Student: The target is an anti-anti-sigma factor from Pseudomonas, and its site combines strands, loops and a neighbouring helix. The binder is an antibody Fv.

Target sequence: MSTQAHLGEKVPGVMTLSGLLDHQTTVSLRQEGQRYIQQSSTDVIVIDCAGVERSNSAGLSLLLSFQRDVLQAGKKLEVWNLPADMKQIASVSGLLDILPLSH

Starting Fv: VH: QVQLVQSGAEVKKPGASVKVSCKASGYTFTKYYMHWVRQAPGQGLEWMGRILTLGGATKYAPRLQDRVTMTRDTSTSTVYMELSSLRSEDTAVYYCARDSSKRTSSDYYMDYWGQGTTVTVSS VL: DVVMTQSPLSLPVTLGQPASISCKSSQSLQIGPNSNYLNWFQQRPGQSPRRLIYKASNLDSGVPDRFSGSGSGTDFTLKISRVEAEDVGVYYCMQDLLFPYTFGQGTRLEIK

A model of the two together, with the target as the first chain:
């Protein structure tokens, strides 16, 4: 059941991530998230990570890919509730300043 | 100190084009969107569009998208706005304004605006 | 496009008295319970605009605390608790949630 990851929408403009983010679970989310970002009517895309239970570096790579998608669409990105394990990976990698973290 | 310095006033005839520059200093140029906003005499503000200085991605107001082009030169930290097929209603002060695309709420800085460039379109 | 409607369009105020400006949007500017993509700008006579407030209620750096913003969804308010002479100018609300970005018509604040 919870070996999967999911991408959803909370309200228009808020894309939710949930479950376990690893190399296998993030493959399908990449395409789904790119489509959401391109098709959303809002100029601000929020990625809400509150539902992420655990993540490795593949989860961080996914977020960075979504950031590129948002910027290429000419939109703005906010990231909410970044999980502690992803925040630590980003910090150690010197990538923390690249993510637009919000509350 | 953040500064946005725009090119000087222009007088143009209908049907011509104008290219206004906005030179940025005092910050990392590629971390910010640059917006263009115009104000016709005695009128309010109209958003024209924006450019992400990293990579050059643009979004234009639909009313202007067929006539406006925004570009940047990262080597000179300068953004350009070109408006073609000028009409008398394009007479306005044109402003560049900086905006952040990657800041958290705790990293919000004051927005900075250029001094404005008056463009006059007359027969 | 999202229509931003300000009222009043002209606001004469006595020095030291409060002022209040309303801004209504034709569509909701709210994402989530605490994020409203509404900004307030001040344009003093002969000057470039200056942002005062972002996300409806957050003061920009260097903006006096006599300015405050409130509201959510489609209804927003800018307040000045005690008007000073330097507050003369035109005030604009602007939404930055929905493309294209749009401004209100402006409210001209003047001292009586």
């Amino acid at each position: 059941m919870s070996t999967q990851a999911h991408l959803g929408e909370k309200v228009p403009g808020v894309m939710t991530l949930s479950g376990l983010l690893d190399h296998q679970t993030t493959v399908s989310l990449r395409q789904e998230g790119q489509r959401y970002i391109q098709q959303s009517s809002t100029d601000v895309i929020v990625i809400d990570c509150a539902g992420v239970e655990r993540s490795n570096s593949a989860g961080l790579s996914l977020l960075l890919s979504f950031q590129r998608d948002v910027l290429q669409a000419g939109k703005k990105l906010e990231v909410w509730n970044l999980p502690a394990d992803m925040k630590q990976i980003a910090s150690v990698s010197g990538l923390l300043d690249i993510l637009p973290l919000s509350h | 100190q953040v500064q946005l310095v725009q090119s000087g006033a222009e007088v143009k005839k209908p049907g011509a084009s104008v290219k206004v520059s906005c030179k940025a200093s005092g910050y990392t140029f590629t971390k910010y969107y640059m917006h263009w906003v115009r104000q016709a005499p005695g009128q309010g503000l109209e958003w024209m569009g924006r450019i992400l200085t990293l990579g050059g991605a643009t979004k234009y107001a639909p009313r202007l998208q067929d006539r406006v082009t925004m570009t940047r030169d990262t080597s000179t930290s300068t953004v350009y706005m070109e408006l073609s097929s000028l009409r008398s209603e394009d007479t306005a002060v044109y402003y560049c304004a900086r905006d952040s695309s990657k800041r958290t709420s705790s990293d919000y800085y004051m927005d900075y605006w250029g001094q404005g460039t008056t463009v006059t379109v007359s027969s | 496009d999202v229509v931003m409607t300000q009222s009043p369009l002209s606001l004469p105020v006595t020095l030291g008295q409060p002022a209040s400006i309303s801004c209504k949007s034709s569509q909701s500017l709210q994402i989530g319970p605490n994020s409203n993509y509404l900004n307030w700008f001040q344009q003093r006579p002969g000057q470039s605009p200056r942002r005062l407030i972002y996300k409806a209620s957050n003061l920009d750096s260097g903006v006096p605390d006599r300015f405050s913003g409130s509201g959510s969804g489609t209804d927003f308010t800018l307040k000045i608790s005690r008007v000073e002479a330097e507050d003369v100018g035109v005030y604009y609300c602007m939404q930055d949630l929905l493309f294209p970005y749009t401004f209100g018509q402006g409210t001209r604040l003047e001292i009586k």

Tutor: All structures and binding effects here come from computation, not measurement. H: and L: mark the heavy and light chains, each numbered sequentially; target residues have no prefix. Initially, H:Arg50 and H:Lys59 form salt bridges with Asp43, H:Asp99 with Lys76, and L:Lys55 with Glu78.

Student: What does H:p.Tyr33Asp + H:p.Arg50Tyr + L:p.Lys55Arg do?

Tutor: Predicted affinity decreases sharply. The original residues supply two salt bridges, plus H:Tyr33's packing against Lys76 and hydrogen bond to the Lys75 backbone. The variant cannot be placed reliably, so its contacts are unknown.

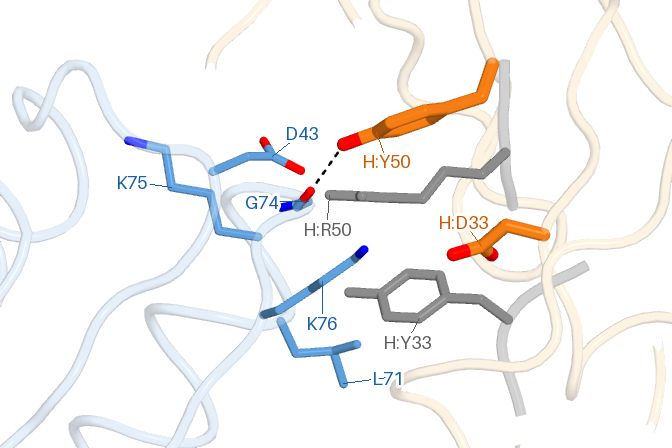
H:p.Arg50Tyr + H:p.Tyr33Asp near Asp43, Gly74 and Lys76, with old side chains gray, new ones orange and target residues blue. Only one of the repeated predictions is pictured each time, with dashes for its possible hydrogen bonds; the text follows the consensus of the predictions, so the two can differ.

Student: And H:p.Arg103Ser + H:p.Tyr109Gly?

Tutor: This CDR-H3 pair is predicted to boost binding, giving the best design so far. H:Arg103 only grazes Pro100 and Leu101, whereas serine meets Lys76 and hydrogen-bonds to Glu78. H:Gly109 brushes Lys76, replacing a tyrosine with no lasting contact. Smaller residues may let the loop settle closer, since H:Lys102 and H:Tyr108 also gain contacts.

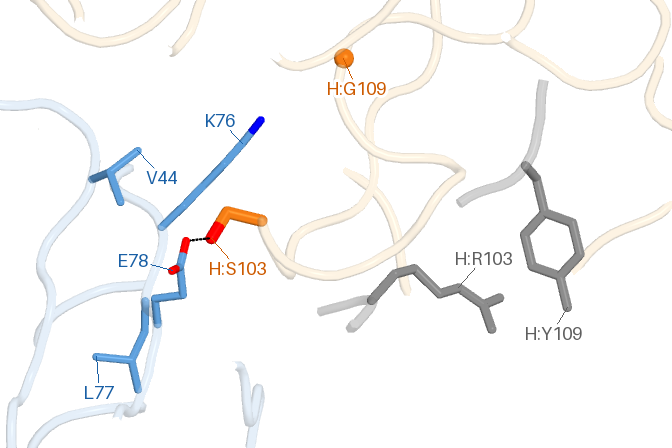
H:p.Arg103Ser + H:p.Tyr109Gly near Lys76 and Glu78, with the old binder overlaid on the new pose.

Student: What about adding L:p.Ile31Leu?

Tutor: Predicted affinity increases, and the swap is kept. This CDR-L1 residue retains Val14 and Val44 while trading Gly13 and Val46 for Trp80, which L:Ser35 now also touches. Leucine's shape probably suits this hydrophobic patch better.

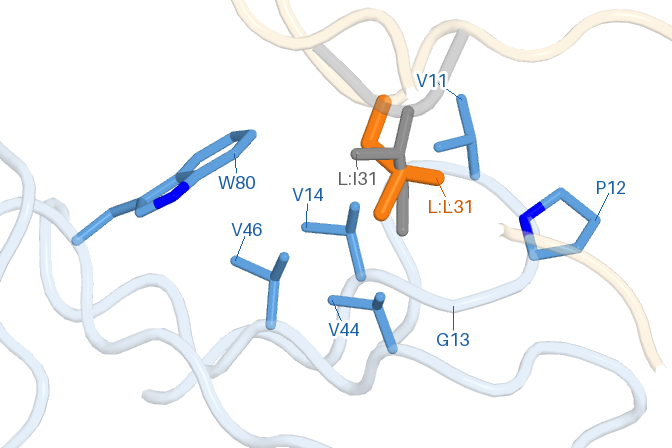
L:p.Ile31Leu among Val14, Val44, Val46 and Trp80.

Student: How does H:p.Arg50Tyr + H:p.Tyr108Phe + L:p.Tyr101Phe fare?

Tutor: It is predicted to be very damaging. In CDR-H2, H:Tyr50 offers Asp43 a hydrogen bond instead of a salt bridge. Both phenylalanines preserve packing, but L:Phe101 lacks the hydroxyl that bonds to Asp43. Poorer pairing of that carboxylate is a plausible cause.

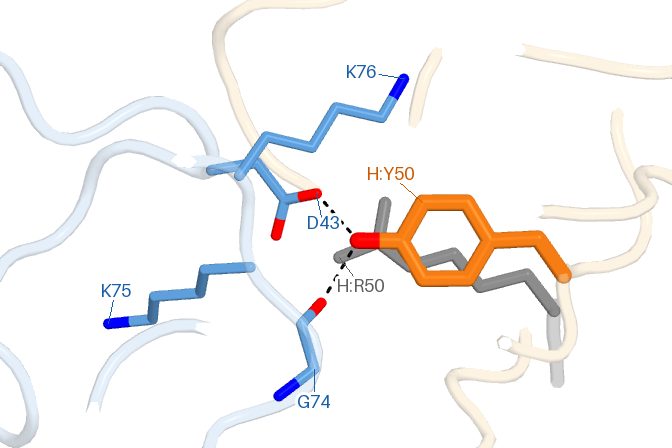
H:p.Arg50Tyr beside Asp43 and Gly74.

Student: And H:p.Tyr33Gln + H:p.Ser103Met?

Tutor: This variant is predicted to bind more weakly. Glutamine in CDR-H1 loses the tyrosine's hold on Lys75 and Lys76. Methionine still lies against Lys76 and Glu78 but cannot donate serine's hydrogen bond.

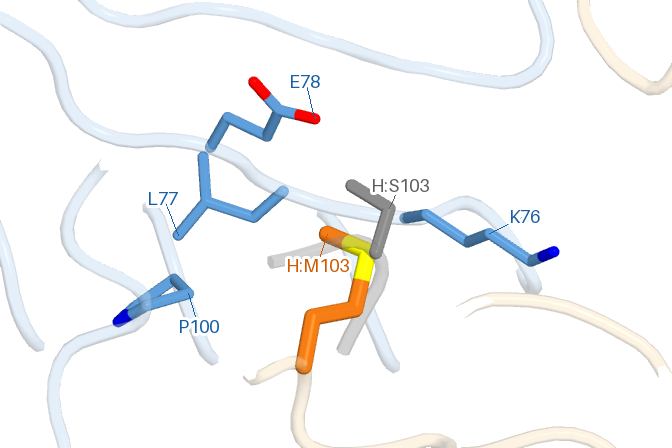
H:p.Ser103Met near Lys76 and Glu78, with the old binder overlaid on the new pose.

Student: What happens with H:p.Thr104Leu + L:p.Tyr37Leu + L:p.Phe99Gln?

Tutor: Predicted affinity decreases greatly. H:Leu104 loses most of threonine's packing on Glu78 and Pro100 through Ser102, and L:Leu37 keeps Val44 but forfeits the Glu78 hydrogen bond. A new bond from L:Gln99 to Asp43 apparently cannot compensate.

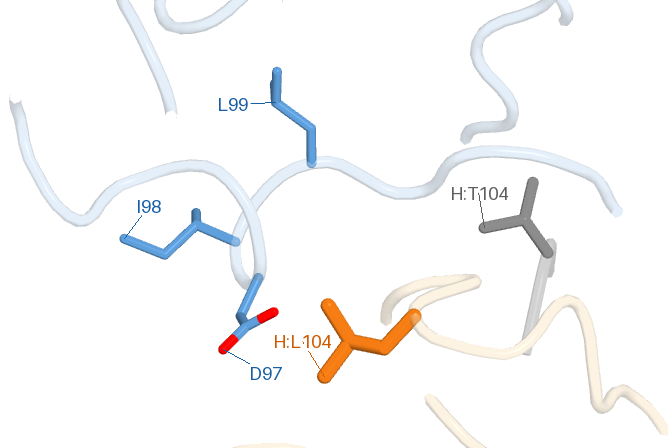
H:p.Thr104Leu near Asp97, Ile98 and Leu99, with the old binder overlaid on the new pose.

Student: And with H:p.Arg50Tyr + H:p.Asp99Gly?

Tutor: Together they are predicted to diminish binding severely. Their salt bridges to Asp43 and Lys76 both vanish. Tyrosine still hydrogen-bonds to Asp43 and Gly74, suggesting that neutral bonds substitute poorly for charge pairs here.

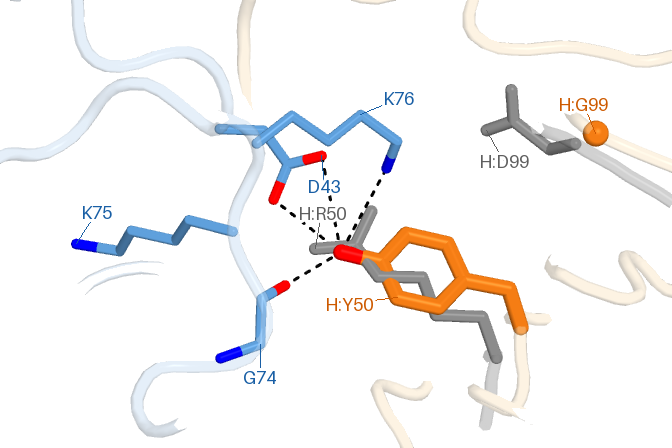
H:p.Arg50Tyr + H:p.Asp99Gly beside Asp43 and Lys76.

Student: What about H:p.Ser106Gly + H:p.Tyr108Trp + L:p.Leu98Tyr?

Tutor: The combination is predicted to be advantageous and becomes the best design so far. H:Trp108 covers Val44 as well as Lys76, and L:Tyr98 in CDR-L3 reaches Ser41 as well as Thr42. Position H:106 has no stable contact either way, while H:Ser101 gains a backbone bond with Leu77. Broader rings may help, though no swap is tested alone.

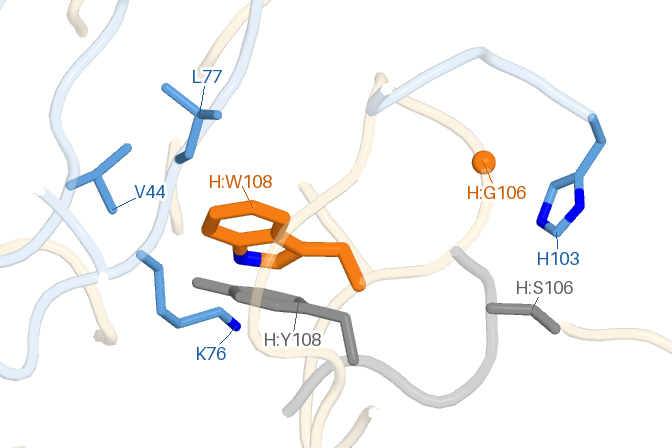
H:p.Tyr108Trp + H:p.Ser106Gly with Val44, Lys76 and His103.

Student: How about H:p.Lys102Ile + L:p.Gly32Ser + L:p.Ser35Ala?

Tutor: It is predicted to be tolerated, with no real gain, so it is not kept. Isoleucine loses lysine's bond to the Ile98 backbone and most of its packing. L:Ser32 rests more fully on Trp80, perhaps offsetting that, and L:Ala35 stays on the same ring.

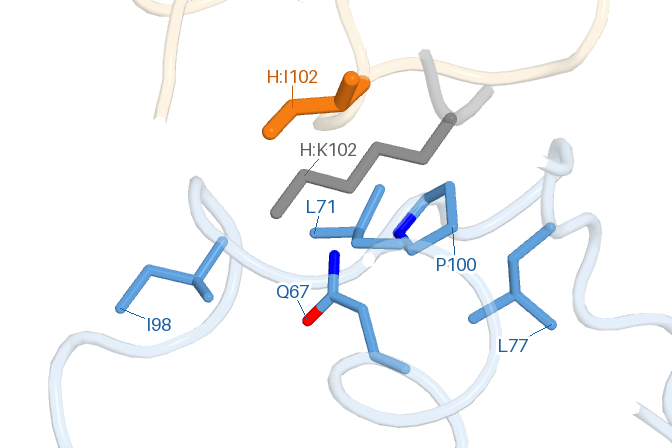
H:p.Lys102Ile near Gln67, Ile98 and Pro100.

Student: And H:p.Lys102Val + H:p.Gly109Gln?

Tutor: Predicted affinity decreases. Valine touches Ile98 but gives up Gln67, Leu77 and Pro100, and glutamine finds no steady partner. Both CDR-H3 backbone bonds to Leu77 disappear, but the preceding variant loses them too, so that alone is no explanation.

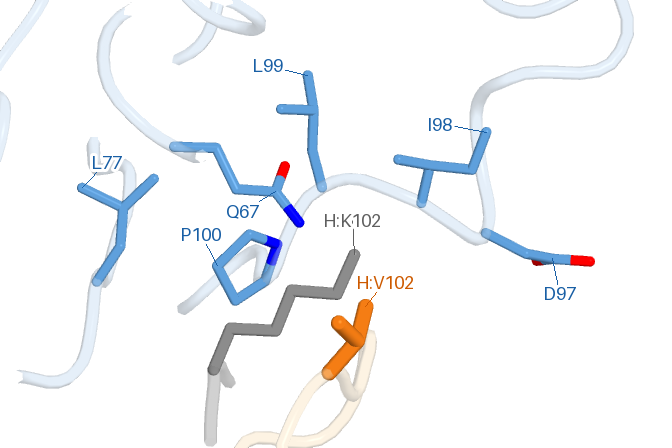
H:p.Lys102Val near Leu77, Ile98 and Pro100.

Student: What does L:p.Leu31Tyr do?

Tutor: This single swap is predicted to be highly damaging. Leucine nestles against Val14 and Trp80, while tyrosine yields no trustworthy arrangement of the complex. Its ring may be too bulky there.

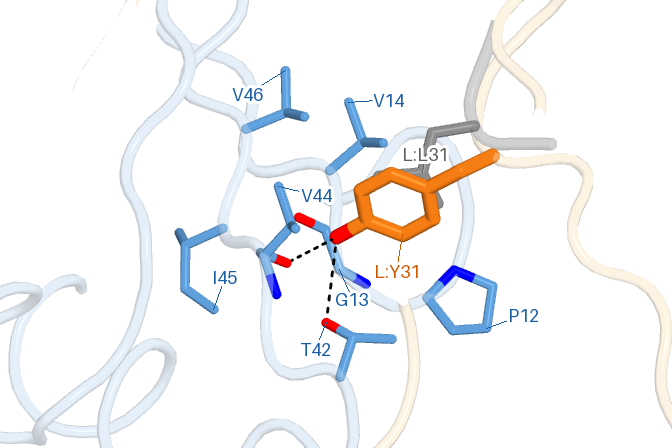
L:p.Leu31Tyr near Val14, Val44 and Val46.

Student: And H:p.Asp99Glu + L:p.Phe99Leu?

Tutor: Predicted affinity is essentially unchanged, and the best design so far stands. Glutamate preserves the Lys76 salt bridge, and L:Leu99 contacts Asp43 more fully than phenylalanine. Charge seems to matter more than length at H:99.

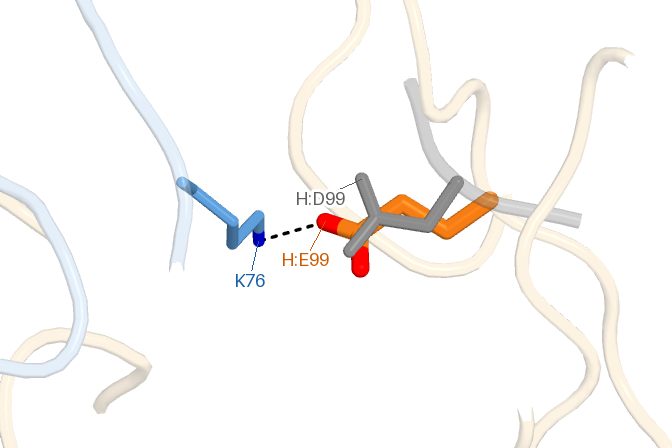
H:p.Asp99Glu beside Lys76.

Student: What comes of H:p.Tyr33Asp + H:p.Thr104Arg + L:p.Gly32Phe?

Tutor: The variant is predicted to bind far more weakly. H:Asp33 loses the bonds to Gly74 and Lys75, and H:Arg104 lacks even threonine's glancing contacts. L:Phe32 spreads over Val14, Val46, Asp48 and Trp80, but the binder shifts, so that packing may come at the heavy chain's expense.

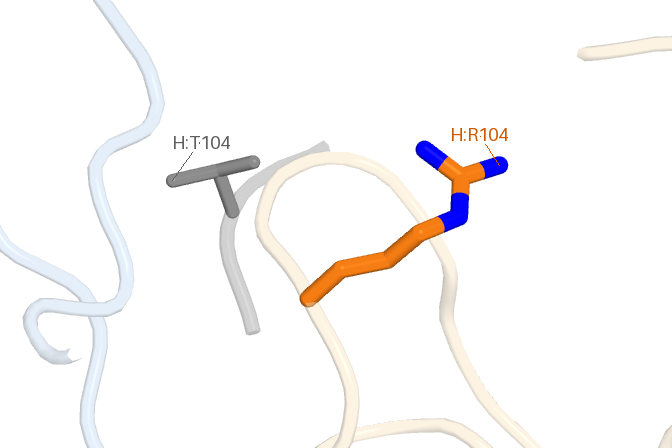
H:p.Thr104Arg, with the old binder overlaid on the new pose and no target residue near enough to draw.

Student: And of H:p.Gly109Thr + L:p.Tyr98Trp?

Tutor: These swaps are predicted to diminish binding. Tryptophan keeps tyrosine's partners, Ser41 and Thr42. Threonine gains a hydrogen bond to Lys76, yet both backbone bonds to Leu77 go. Glycine may permit a loop shape that threonine disfavors.

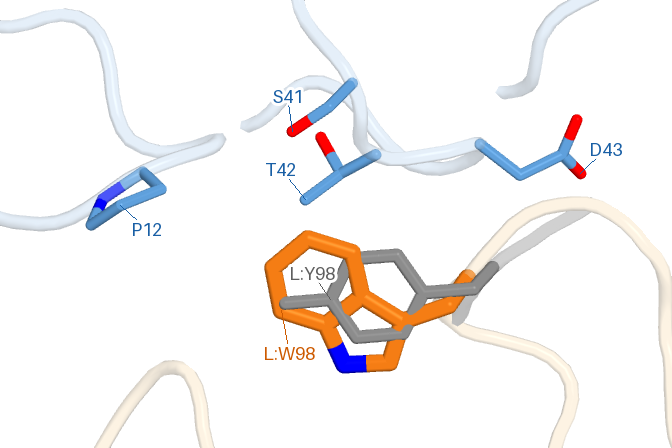
L:p.Tyr98Trp beside Ser41 and Thr42.

Student: How does H:p.Tyr33Phe + H:p.Thr104Gly + L:p.Leu31Ile fare?

Tutor: Predicted affinity decreases steeply. Phenylalanine keeps Lys76 but, having no hydroxyl, loses the bonds to Gly74 and Lys75. H:Gly104 only skims Leu101. Isoleucine undoes an earlier favorable swap despite touching Val14, Val46 and Trp80. All three could contribute.

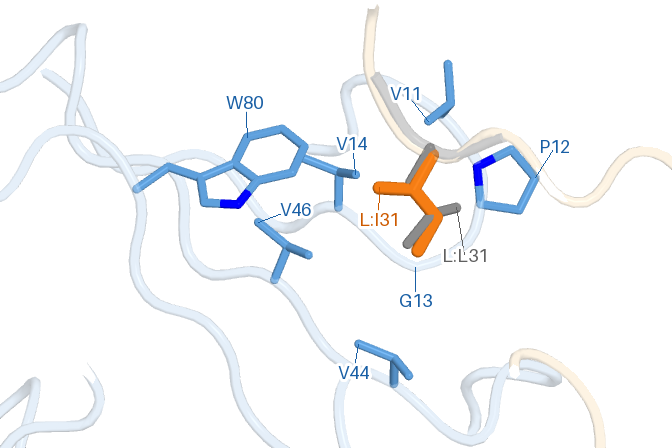
L:p.Leu31Ile among Val14, Val46 and Trp80.

Student: What about H:p.Tyr33His + H:p.Gly109Thr?

Tutor: The pair is predicted to be damaging. Histidine sustains none of tyrosine's contacts. Threonine again bonds to Lys76, while CDR-H3 loses links to Leu77, Ile98 and Pro100, which may outweigh that gain.

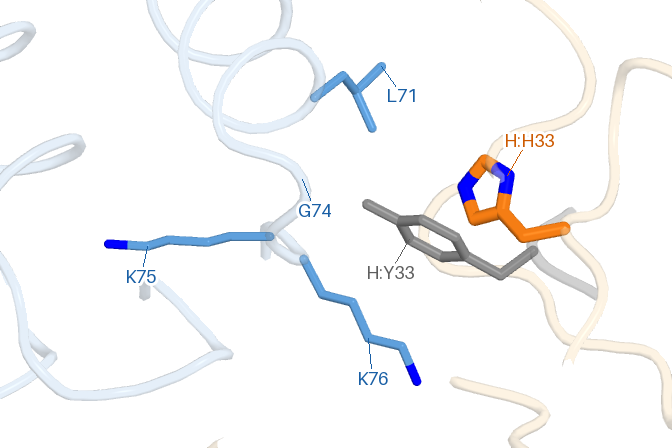
H:p.Tyr33His near Gly74, Lys75 and Lys76.

Student: And H:p.Lys59His + H:p.Trp108Lys + L:p.Tyr98Asn?

Tutor: It is predicted to bind much more weakly. Histidine trades the Asp43 salt bridge for contact with Gly74, H:Lys108 leaves Val44 and Lys76, and asparagine only brushes Ser41 through Asp43. Lost charge pairing and aromatic surface probably both matter.

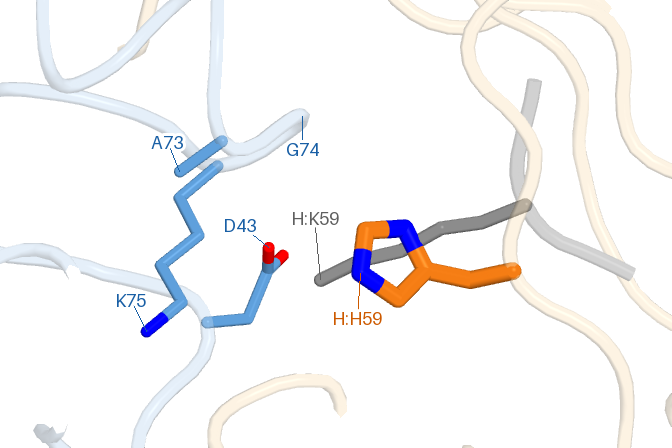
H:p.Lys59His near Asp43 and Gly74.

Student: Which design is best overall?

Tutor: The one carrying H:p.Arg103Ser + H:p.Ser106Gly + H:p.Tyr108Trp + H:p.Tyr109Gly + L:p.Ile31Leu + L:p.Leu98Tyr. It is predicted to bind far more tightly than the start, with a confidently modelled interface.

Final Fv: VH: QVQLVQSGAEVKKPGASVKVSCKASGYTFTKYYMHWVRQAPGQGLEWMGRILTLGGATKYAPRLQDRVTMTRDTSTSTVYMELSSLRSEDTAVYYCARDSSKSTSGDWGMDYWGQGTTVTVSS VL: DVVMTQSPLSLPVTLGQPASISCKSSQSLQLGPNSNYLNWFQQRPGQSPRRLIYKASNLDSGVPDRFSGSGSGTDFTLKISRVEAEDVGVYYCMQDLYFPYTFGQGTRLEIK

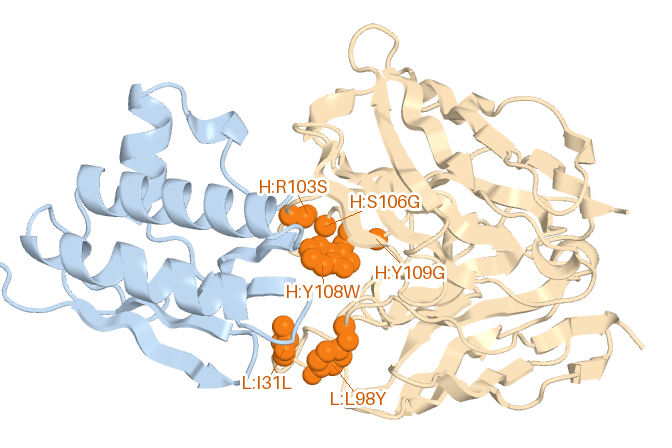
The final complex, with the target pale blue, the binder pale orange and side chains differing from the start as orange spheres.

Student: So what does this target want from a binder?

Tutor: The predictions favor complementary charges: H:Arg50 and H:Lys59 for Asp43, an acid at H:99 for Lys76, and L:Lys55 for Glu78. They favor hydroxyls around these, with H:Tyr33 on the Gly74 and Lys75 backbone, L:Tyr37 on Glu78 and L:Tyr101 on Asp43. Packing comes from L:Leu31 on Val14 and Trp80, H:Trp108 on Val44 and Lys76, and L:Tyr98 on Ser41 and Thr42. Small residues at H:103 and H:109 seem to help CDR-H3 lie along the Leu77 strand.

They disfavor removing those charges or hydroxyls, enlarging H:Gly109, or putting tyrosine at L:31. Only L:31 is varied alone, so the other preferences are inferred from contacts and combined swaps.